Q: What is the target, and where is its site?

A: It is a nucleic acid-binding protein from Streptomyces, possibly just one domain of it, and the site lies on its helices. All structures and effects discussed here are computed from a structural model, so they are plausible but untested.

Q: The target sequence is: MATYDFPEDLRAAQLRLHQTWAEYEALGRTLPWSVEPSEGWTAPKVLYSDGEPRSLPPSPGYTDVQKVEVARLRRELLELSAVVSTHPYWETVEVGKRVDQRMALKHVHELDADADRAEAA

The starting binder, a nanobody numbered sequentially along its chain, is: QVQLQESGGGLVQAGGSLRLSCAASGGTIRNLGIAWFRQAPGKAREFAAGIDARNGNTDYEDSVKGRFTISRDNAKNTMYLQMNSLKPEDTAVYYCAATEWHSGDLFLLFIDLGYWGKGTQVTVSS

Predicted complex (target, then binder):
């Protein structure tokens, strides 16, 4: 819809935030369901669930490497979020218009990623 | 628009305590994710503590766990950071930040903060 002329460092921070978030989600899909080791459990059989009963297999917990990597990504996400939200650019934007521009900034990487994927394909 | 103002900073000796306040105006904190960040000289601004004002769930950076306690008073529209056993490494400008509640997990609240205070200086002398 609207396009804005965001500063290059703000665009880069937002892109890095998006990339770091994707990395965090990808890591999360590889982790056991519990941080600490667990014997697991199976939810009681109940008639209200048509899907699979809830059960959790035994979990080895996170390895030390996984704990460190999760902590690193969380810290980076929080720092990048602060960089984006406290960027001096926002002082140039009328307060009532900041929400729209924040939303536009969050989507700027989607246009770039789609273009890059199309070029590479 | 929600506006946030920090207070309670100052100079304190190592081992001492301070309580920071973050008062909100122009809106209610009742449905917000609210956090304290801090920035030491020459360093990036880092997360210290956060609270979901709706249910009181909290999260803390490892370096402050057990020493800092975040809390809120929804009736006074104010959040607090109780800082005990302060160390020189805690010296920083402390910022209060907030976002409107989104659905999802607690961590997601703290990565989409849209409102920030101007900061309050905390200096811990050795």

How do they meet?

A: From the binder's CDR3 loop, Phe107, Leu108 and Ile111 cover a largely hydrophobic target patch around Trp21, Tyr24, Leu77 and Leu78, while binder Asp112 pairs with target Arg102 and Lys106. Framework residues Phe37, Arg45, Phe47, Glu61 and Trp116 meet the target between Arg75 and Thr86. This design is the reference, meaning the best so far.

Q: What does F107E/L113S do?

A: It is expected to reduce affinity. Binder Phe107 rests against target Tyr24, Arg74, Leu77 and Leu78, whereas binder Leu113 only grazes target Ser81, Ser85 and Arg102. The mutant cannot be placed reliably, so its contacts are unknown. Burying a carboxylate among hydrophobic residues may be costly, but either mutation could be responsible.

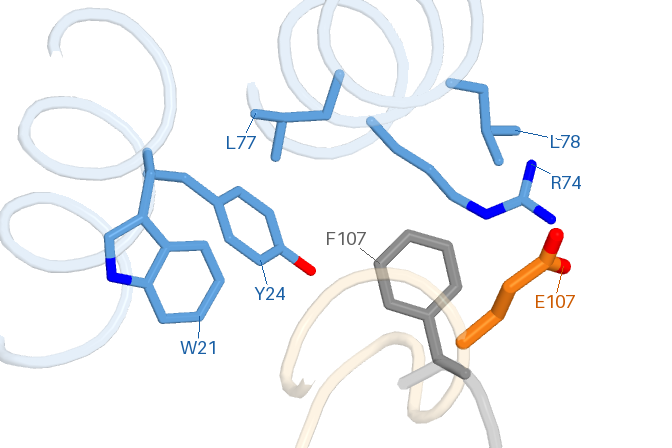
F107E beside target Tyr24, Arg74, Leu77 and Leu78, with the old side chain gray, the new one orange and target residues blue. Dashes in these pictures mark polar contacts in a single prediction; the text follows the consensus of the predictions, so the two can differ.

Q: And F107L/G114D?

A: This pair is predicted to be deleterious, and no dependable binding geometry emerges. Leucine is hydrophobic but lacks the broad face of binder Phe107. Aspartate adds charge and restricts the backbone where binder Gly114 brushes target Arg102. The two effects cannot be separated.

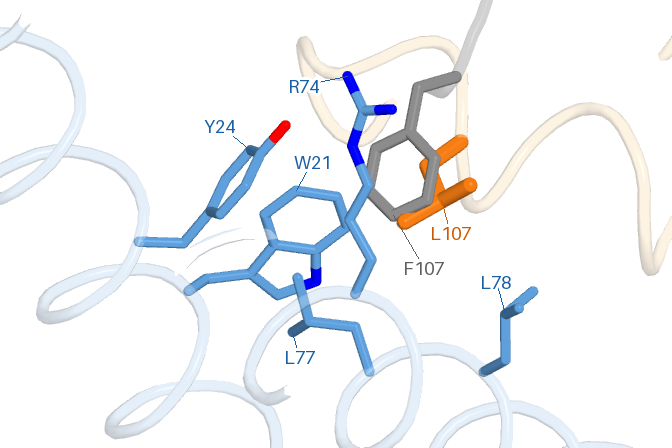
F107L among target Trp21, Tyr24, Arg74, Leu77 and Leu78.

Q: How does D112S/G114R fare?

A: Affinity is expected to fall. Serine cannot keep the salt bridges from binder Asp112 to target Arg102 and Lys106, and the new arginine brings positive charge near that same Arg102. Poorer charge matching is a reasonable inference, though the mutant's placement is uncertain.

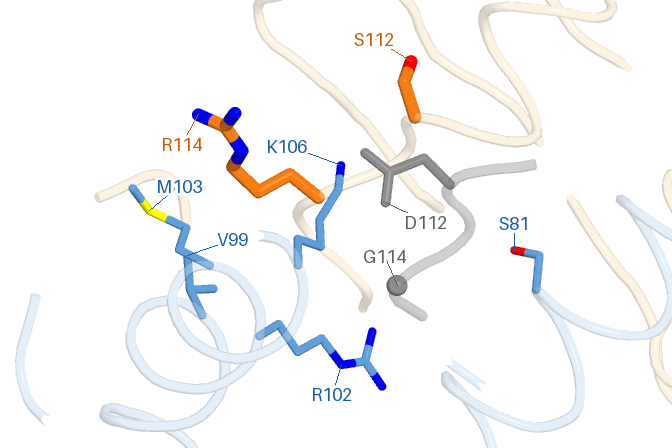
D112S/G114R with target Ser81, Arg102 and Lys106.

Q: What happens with L108M/G114D?

A: The design is expected to reduce affinity. Binder Leu108 leans on target Trp21, and the more flexible methionine might fit less snugly. However, G114D, near target Arg102, has now appeared in two unfavorable pairs and could also contribute. The new contacts are unresolved.

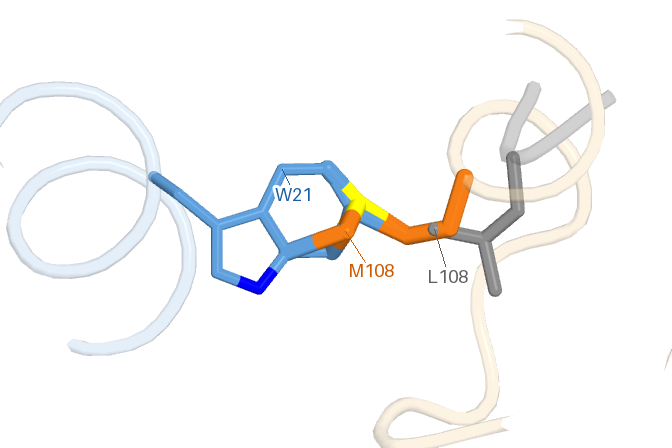
L108M next to target Trp21.

Q: What about D112P/L113K?

A: It is predicted to be deleterious. Proline removes the carboxylate that pairs with target Arg102 and Lys106 and constrains the loop, while lysine puts a charge where binder Leu113 skims the target. Without a trustworthy model of this complex, either remains a possible cause.

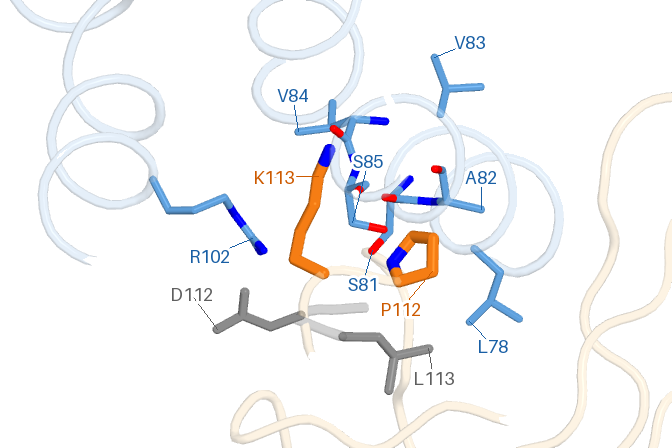
D112P/L113K overlaid on the reference pose, near target Ser81, Ser85 and Arg102.

Q: What does F107Y do on its own?

A: This single mutation is expected to reduce affinity. Tyrosine keeps the ring that binder Phe107 lays against target Tyr24, Arg74, Leu77 and Leu78, adding only a hydroxyl, yet the binder no longer settles into a clear position. The pocket may lack room for that group, or a partner to replace the hydrogen bonds it gives up on leaving water.

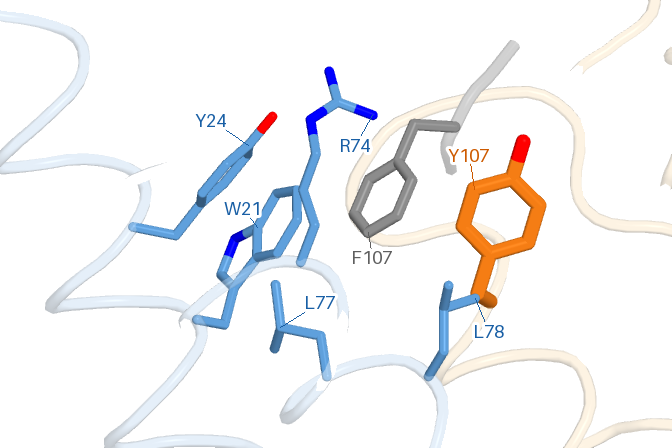
F107Y superimposed on the reference pose, with target Tyr24, Arg74, Leu77 and Leu78.

Q: And F107Y/I111L?

A: The combination is predicted to be deleterious, so the starting design remains the reference. There, binder Ile111 sits against target Trp21, Leu77 and Leu78, and its backbone forms a hydrogen bond with target Ser81. The mutant's contacts cannot be read with any confidence. Since F107Y is unfavorable by itself, this result says little about the leucine.

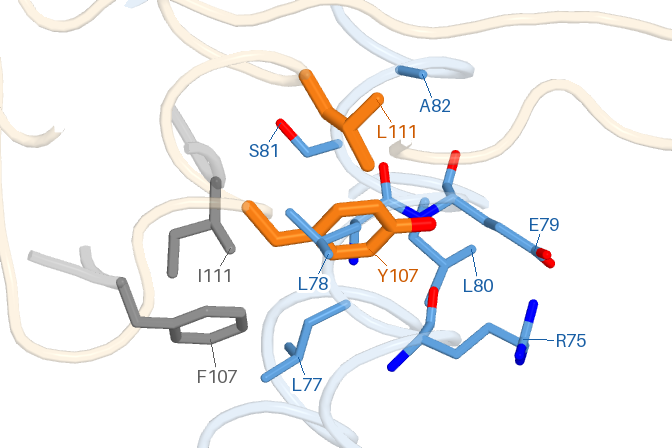
F107Y/I111L laid onto the reference pose, beside target Leu77, Leu78 and Ser81.

Q: What is the effect of G114E?

A: It is expected to enhance affinity greatly, and this design becomes the reference. Binder Gly114 only brushes target Arg102, and its replacement makes just a glancing contact with target Ser85. Meanwhile, binder Asp112 loses its salt bridge to target Lys106. These contacts do not explain the gain. Replacing glycine may steady the loop, or negative charge may suit the basic target residues nearby. Aspartate could do the same in principle, but it appears only in unfavorable pairs, so whether glutamate's extra length matters is open.

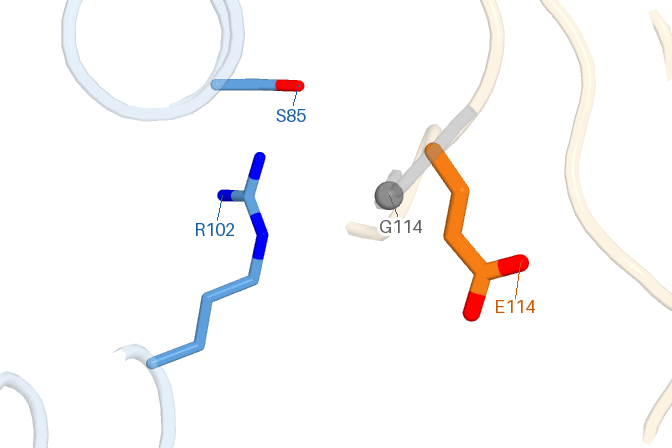
G114E with target Ser85 and Arg102.

Q: How does W101S/I111L compare with that reference?

A: It is predicted to be beneficial, and both mutations join G114E in the new reference. Binder position 101 has no lasting contact with the target as either tryptophan or serine. Binder Leu111 covers target Trp21, Leu77 and Leu78 just as isoleucine does, but without the backbone hydrogen bond to target Ser81. A backbone hydrogen bond from binder Leu113 to target Ser85 also disappears.

The contacts thus offer no clear reason for the improvement. Leucine branches farther from the backbone and may fit the patch more comfortably, or the serine may change how the loop sits. Neither mutation can be given the credit alone.

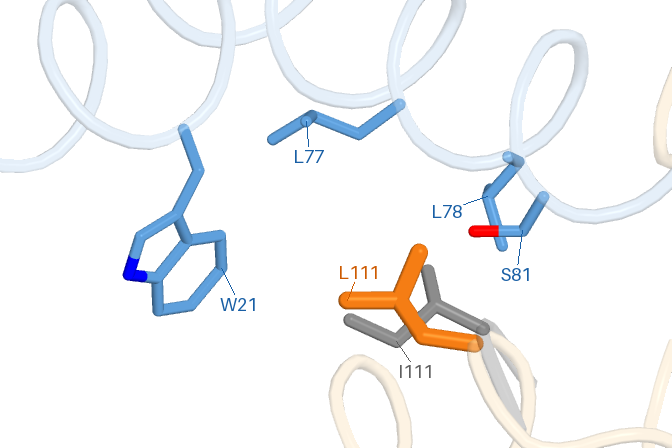
I111L against target Trp21, Leu77, Leu78 and Ser81.

Q: What does A53G/L108K do?

A: It is predicted to be neutral, and the reference stands. Binder position 53, in CDR2, makes no persistent contact before or after. Binder Lys108 lies against target Trp21 as the leucine does, and the backbone hydrogen bond from binder Leu113 to target Ser85 returns. Lysine has a long hydrocarbon stem, which can plausibly cover an aromatic ring while its charged tip stays in water.

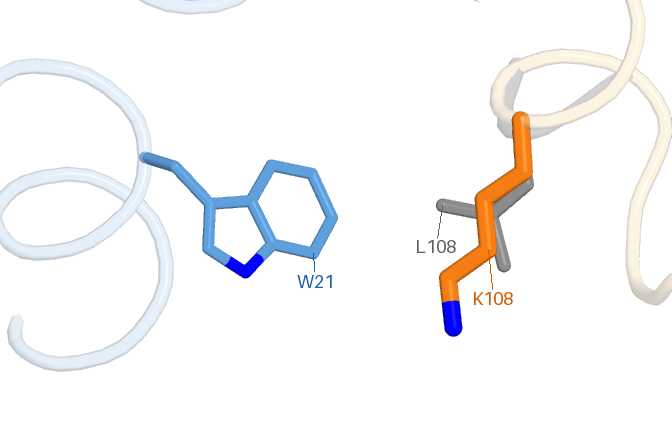
L108K alongside target Trp21.

Q: And F107K/L111V?

A: This design is expected to reduce affinity sharply. In the reference, binder Phe107 and Leu111 both press on target Leu77 and Leu78, with the first also reaching target Tyr24 and Arg74 and the second target Trp21. The mutant has no credible bound arrangement. Lysine trades the ring for a positive charge near target Arg74, and valine shortens the other side chain, so the pair probably disturbs the hydrophobic center of the interface. Their shares of the loss are unknown.

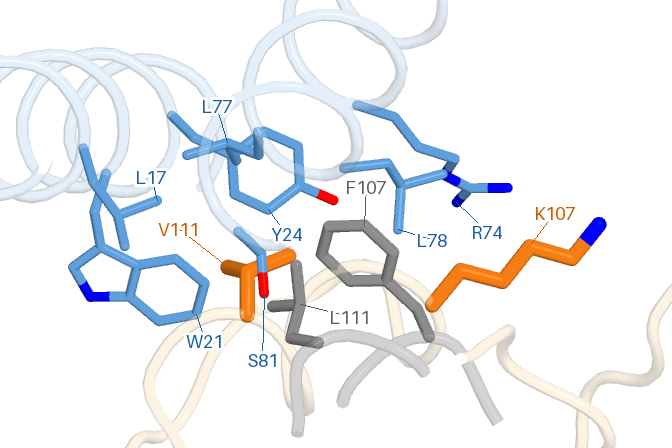
F107K/L111V amid target Trp21, Tyr24, Arg74, Leu77 and Leu78.

Q: What comes of H102D/F110L?

A: Affinity is expected to stay about the same, so neither mutation is kept. Binder position 102 has no stable target partner with either side chain, and binder position 110 just skims target Leu78 in both forms. Elsewhere, binder Ala44 comes to rest on target Glu79, and binder Glu46 is no longer close to that like charge. Those shifts look helpful but bring no net gain.

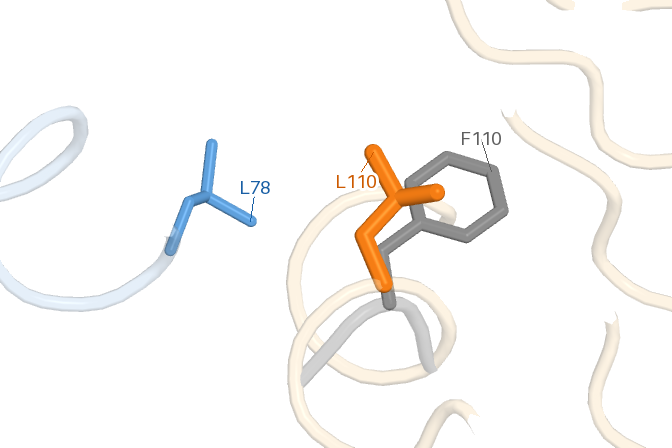
F110L near target Leu78.

Q: How does F107I fare?

A: It is predicted to be strongly deleterious. Binder Phe107 spans target Tyr24, Arg74, Leu77 and Leu78, whereas the isoleucine design cannot be positioned with confidence. Hydrophobicity alone is apparently not enough here. Taken with F107Y, this suggests that the pocket selects for a flat ring with no polar group, which also fits the unfavorable pairs containing glutamate, leucine or lysine at this position.

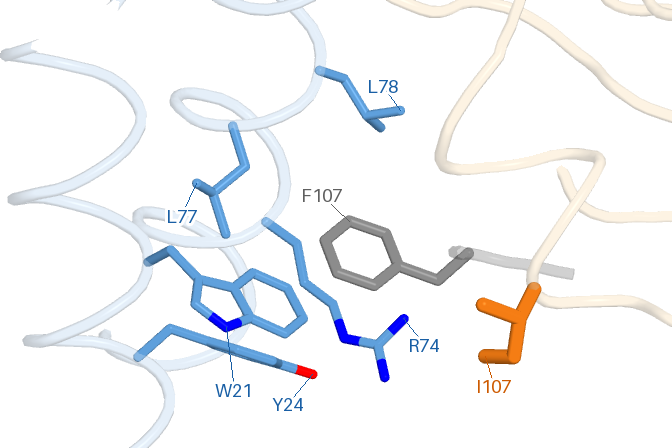
F107I overlaid on the reference pose, among target Trp21, Tyr24, Arg74, Leu77 and Leu78.

Q: What about F110L by itself?

A: The mutation is predicted to be neutral and is not carried forward. Binder Phe110 makes only light contact with target Leu78, and the leucine settles against it more fully. Closer contact does not always mean better predicted binding, and the aromatic ring seems dispensable at this position.

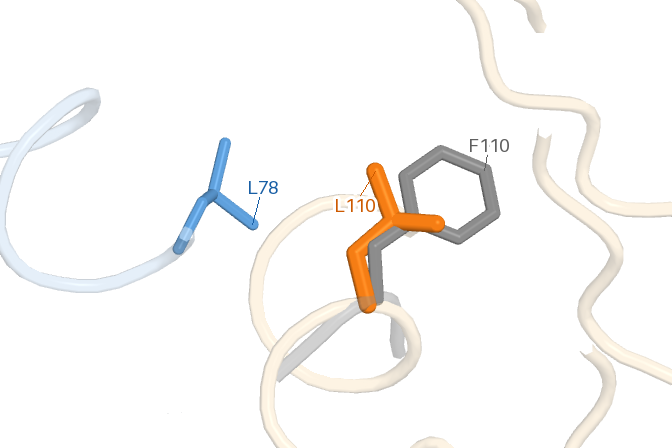
F110L beside target Leu78.

Q: What does T28D/G104D change?

A: It is expected to leave affinity essentially unchanged, and the reference holds. Neither binder position 28 in CDR1 nor position 104 in CDR3 engages the target consistently, before or after mutation. The added carboxylates probably face solvent, where they have little to gain or lose on binding.

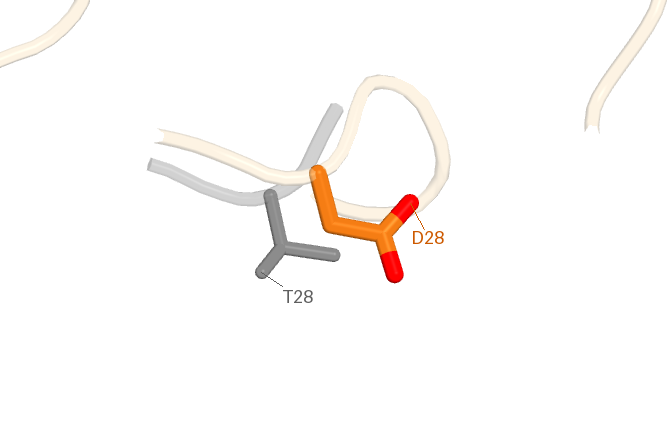
T28D, with no target residue near enough to be drawn.

Q: And L113V?

A: A large reduction in affinity is expected. Binder Leu113 only grazes target Ser85 in the reference, yet the valine design yields no reliable complex. So slight a contact does not account for the loss. Leucine may support the shape of CDR3 from within the binder, in a way that the shorter, beta-branched valine cannot. The unfavorable pairs containing L113S and L113K agree with that idea without proving it.

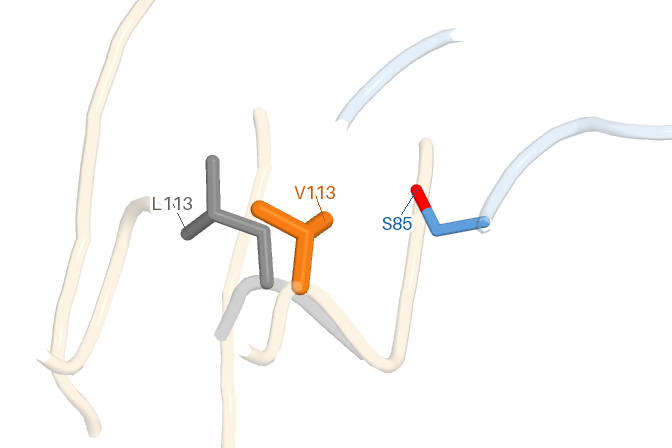
L113V superimposed on the reference pose, next to target Ser85.

Q: Which design is best overall?

A: It is W101S/I111L/G114E, which is expected to enhance affinity greatly over the start, although its modelled interface is only moderately certain. Its sequence is: QVQLQESGGGLVQAGGSLRLSCAASGGTIRNLGIAWFRQAPGKAREFAAGIDARNGNTDYEDSVKGRFTISRDNAKNTMYLQMNSLKPEDTAVYYCAATESHSGDLFLLFLDLEYWGKGTQVTVSS

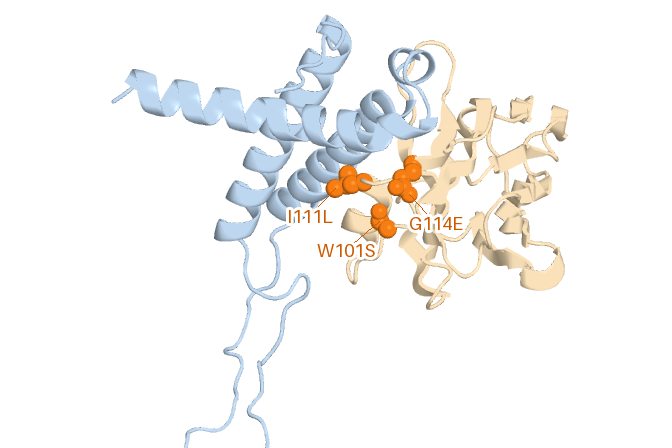
The whole final complex, with the target pale blue, the binder pale orange and the W101S/I111L/G114E side chains as orange spheres.

Q: What does this target want from a binder?

A: The predictions favor well-shaped hydrophobic cover for target Trp21, Tyr24, Leu77 and Leu78. That means phenylalanine at binder position 107 and an aliphatic side chain at 111, where leucine is favored in company with W101S. Binder position 108 can meet target Trp21 with leucine or, apparently, lysine.

The framework supplies the rest, though no mutation probes it. Binder Phe47 covers target Leu78, binder Phe37 and Trp116 meet target Ala82, and binder Arg45 and Trp116 touch target Thr86. Trp116 also forms a hydrogen bond with target Ser85, and binder Glu61 pairs with target Arg75.

At the edge, the predictions favor glutamate at binder position 114 and leucine at 113, despite their faint contacts. They argue against replacing Phe107, even with tyrosine, or shortening Leu113. Removing binder Asp112 also looks risky, although that evidence comes only from paired mutations, and its salt bridges are not among the final design's main contacts.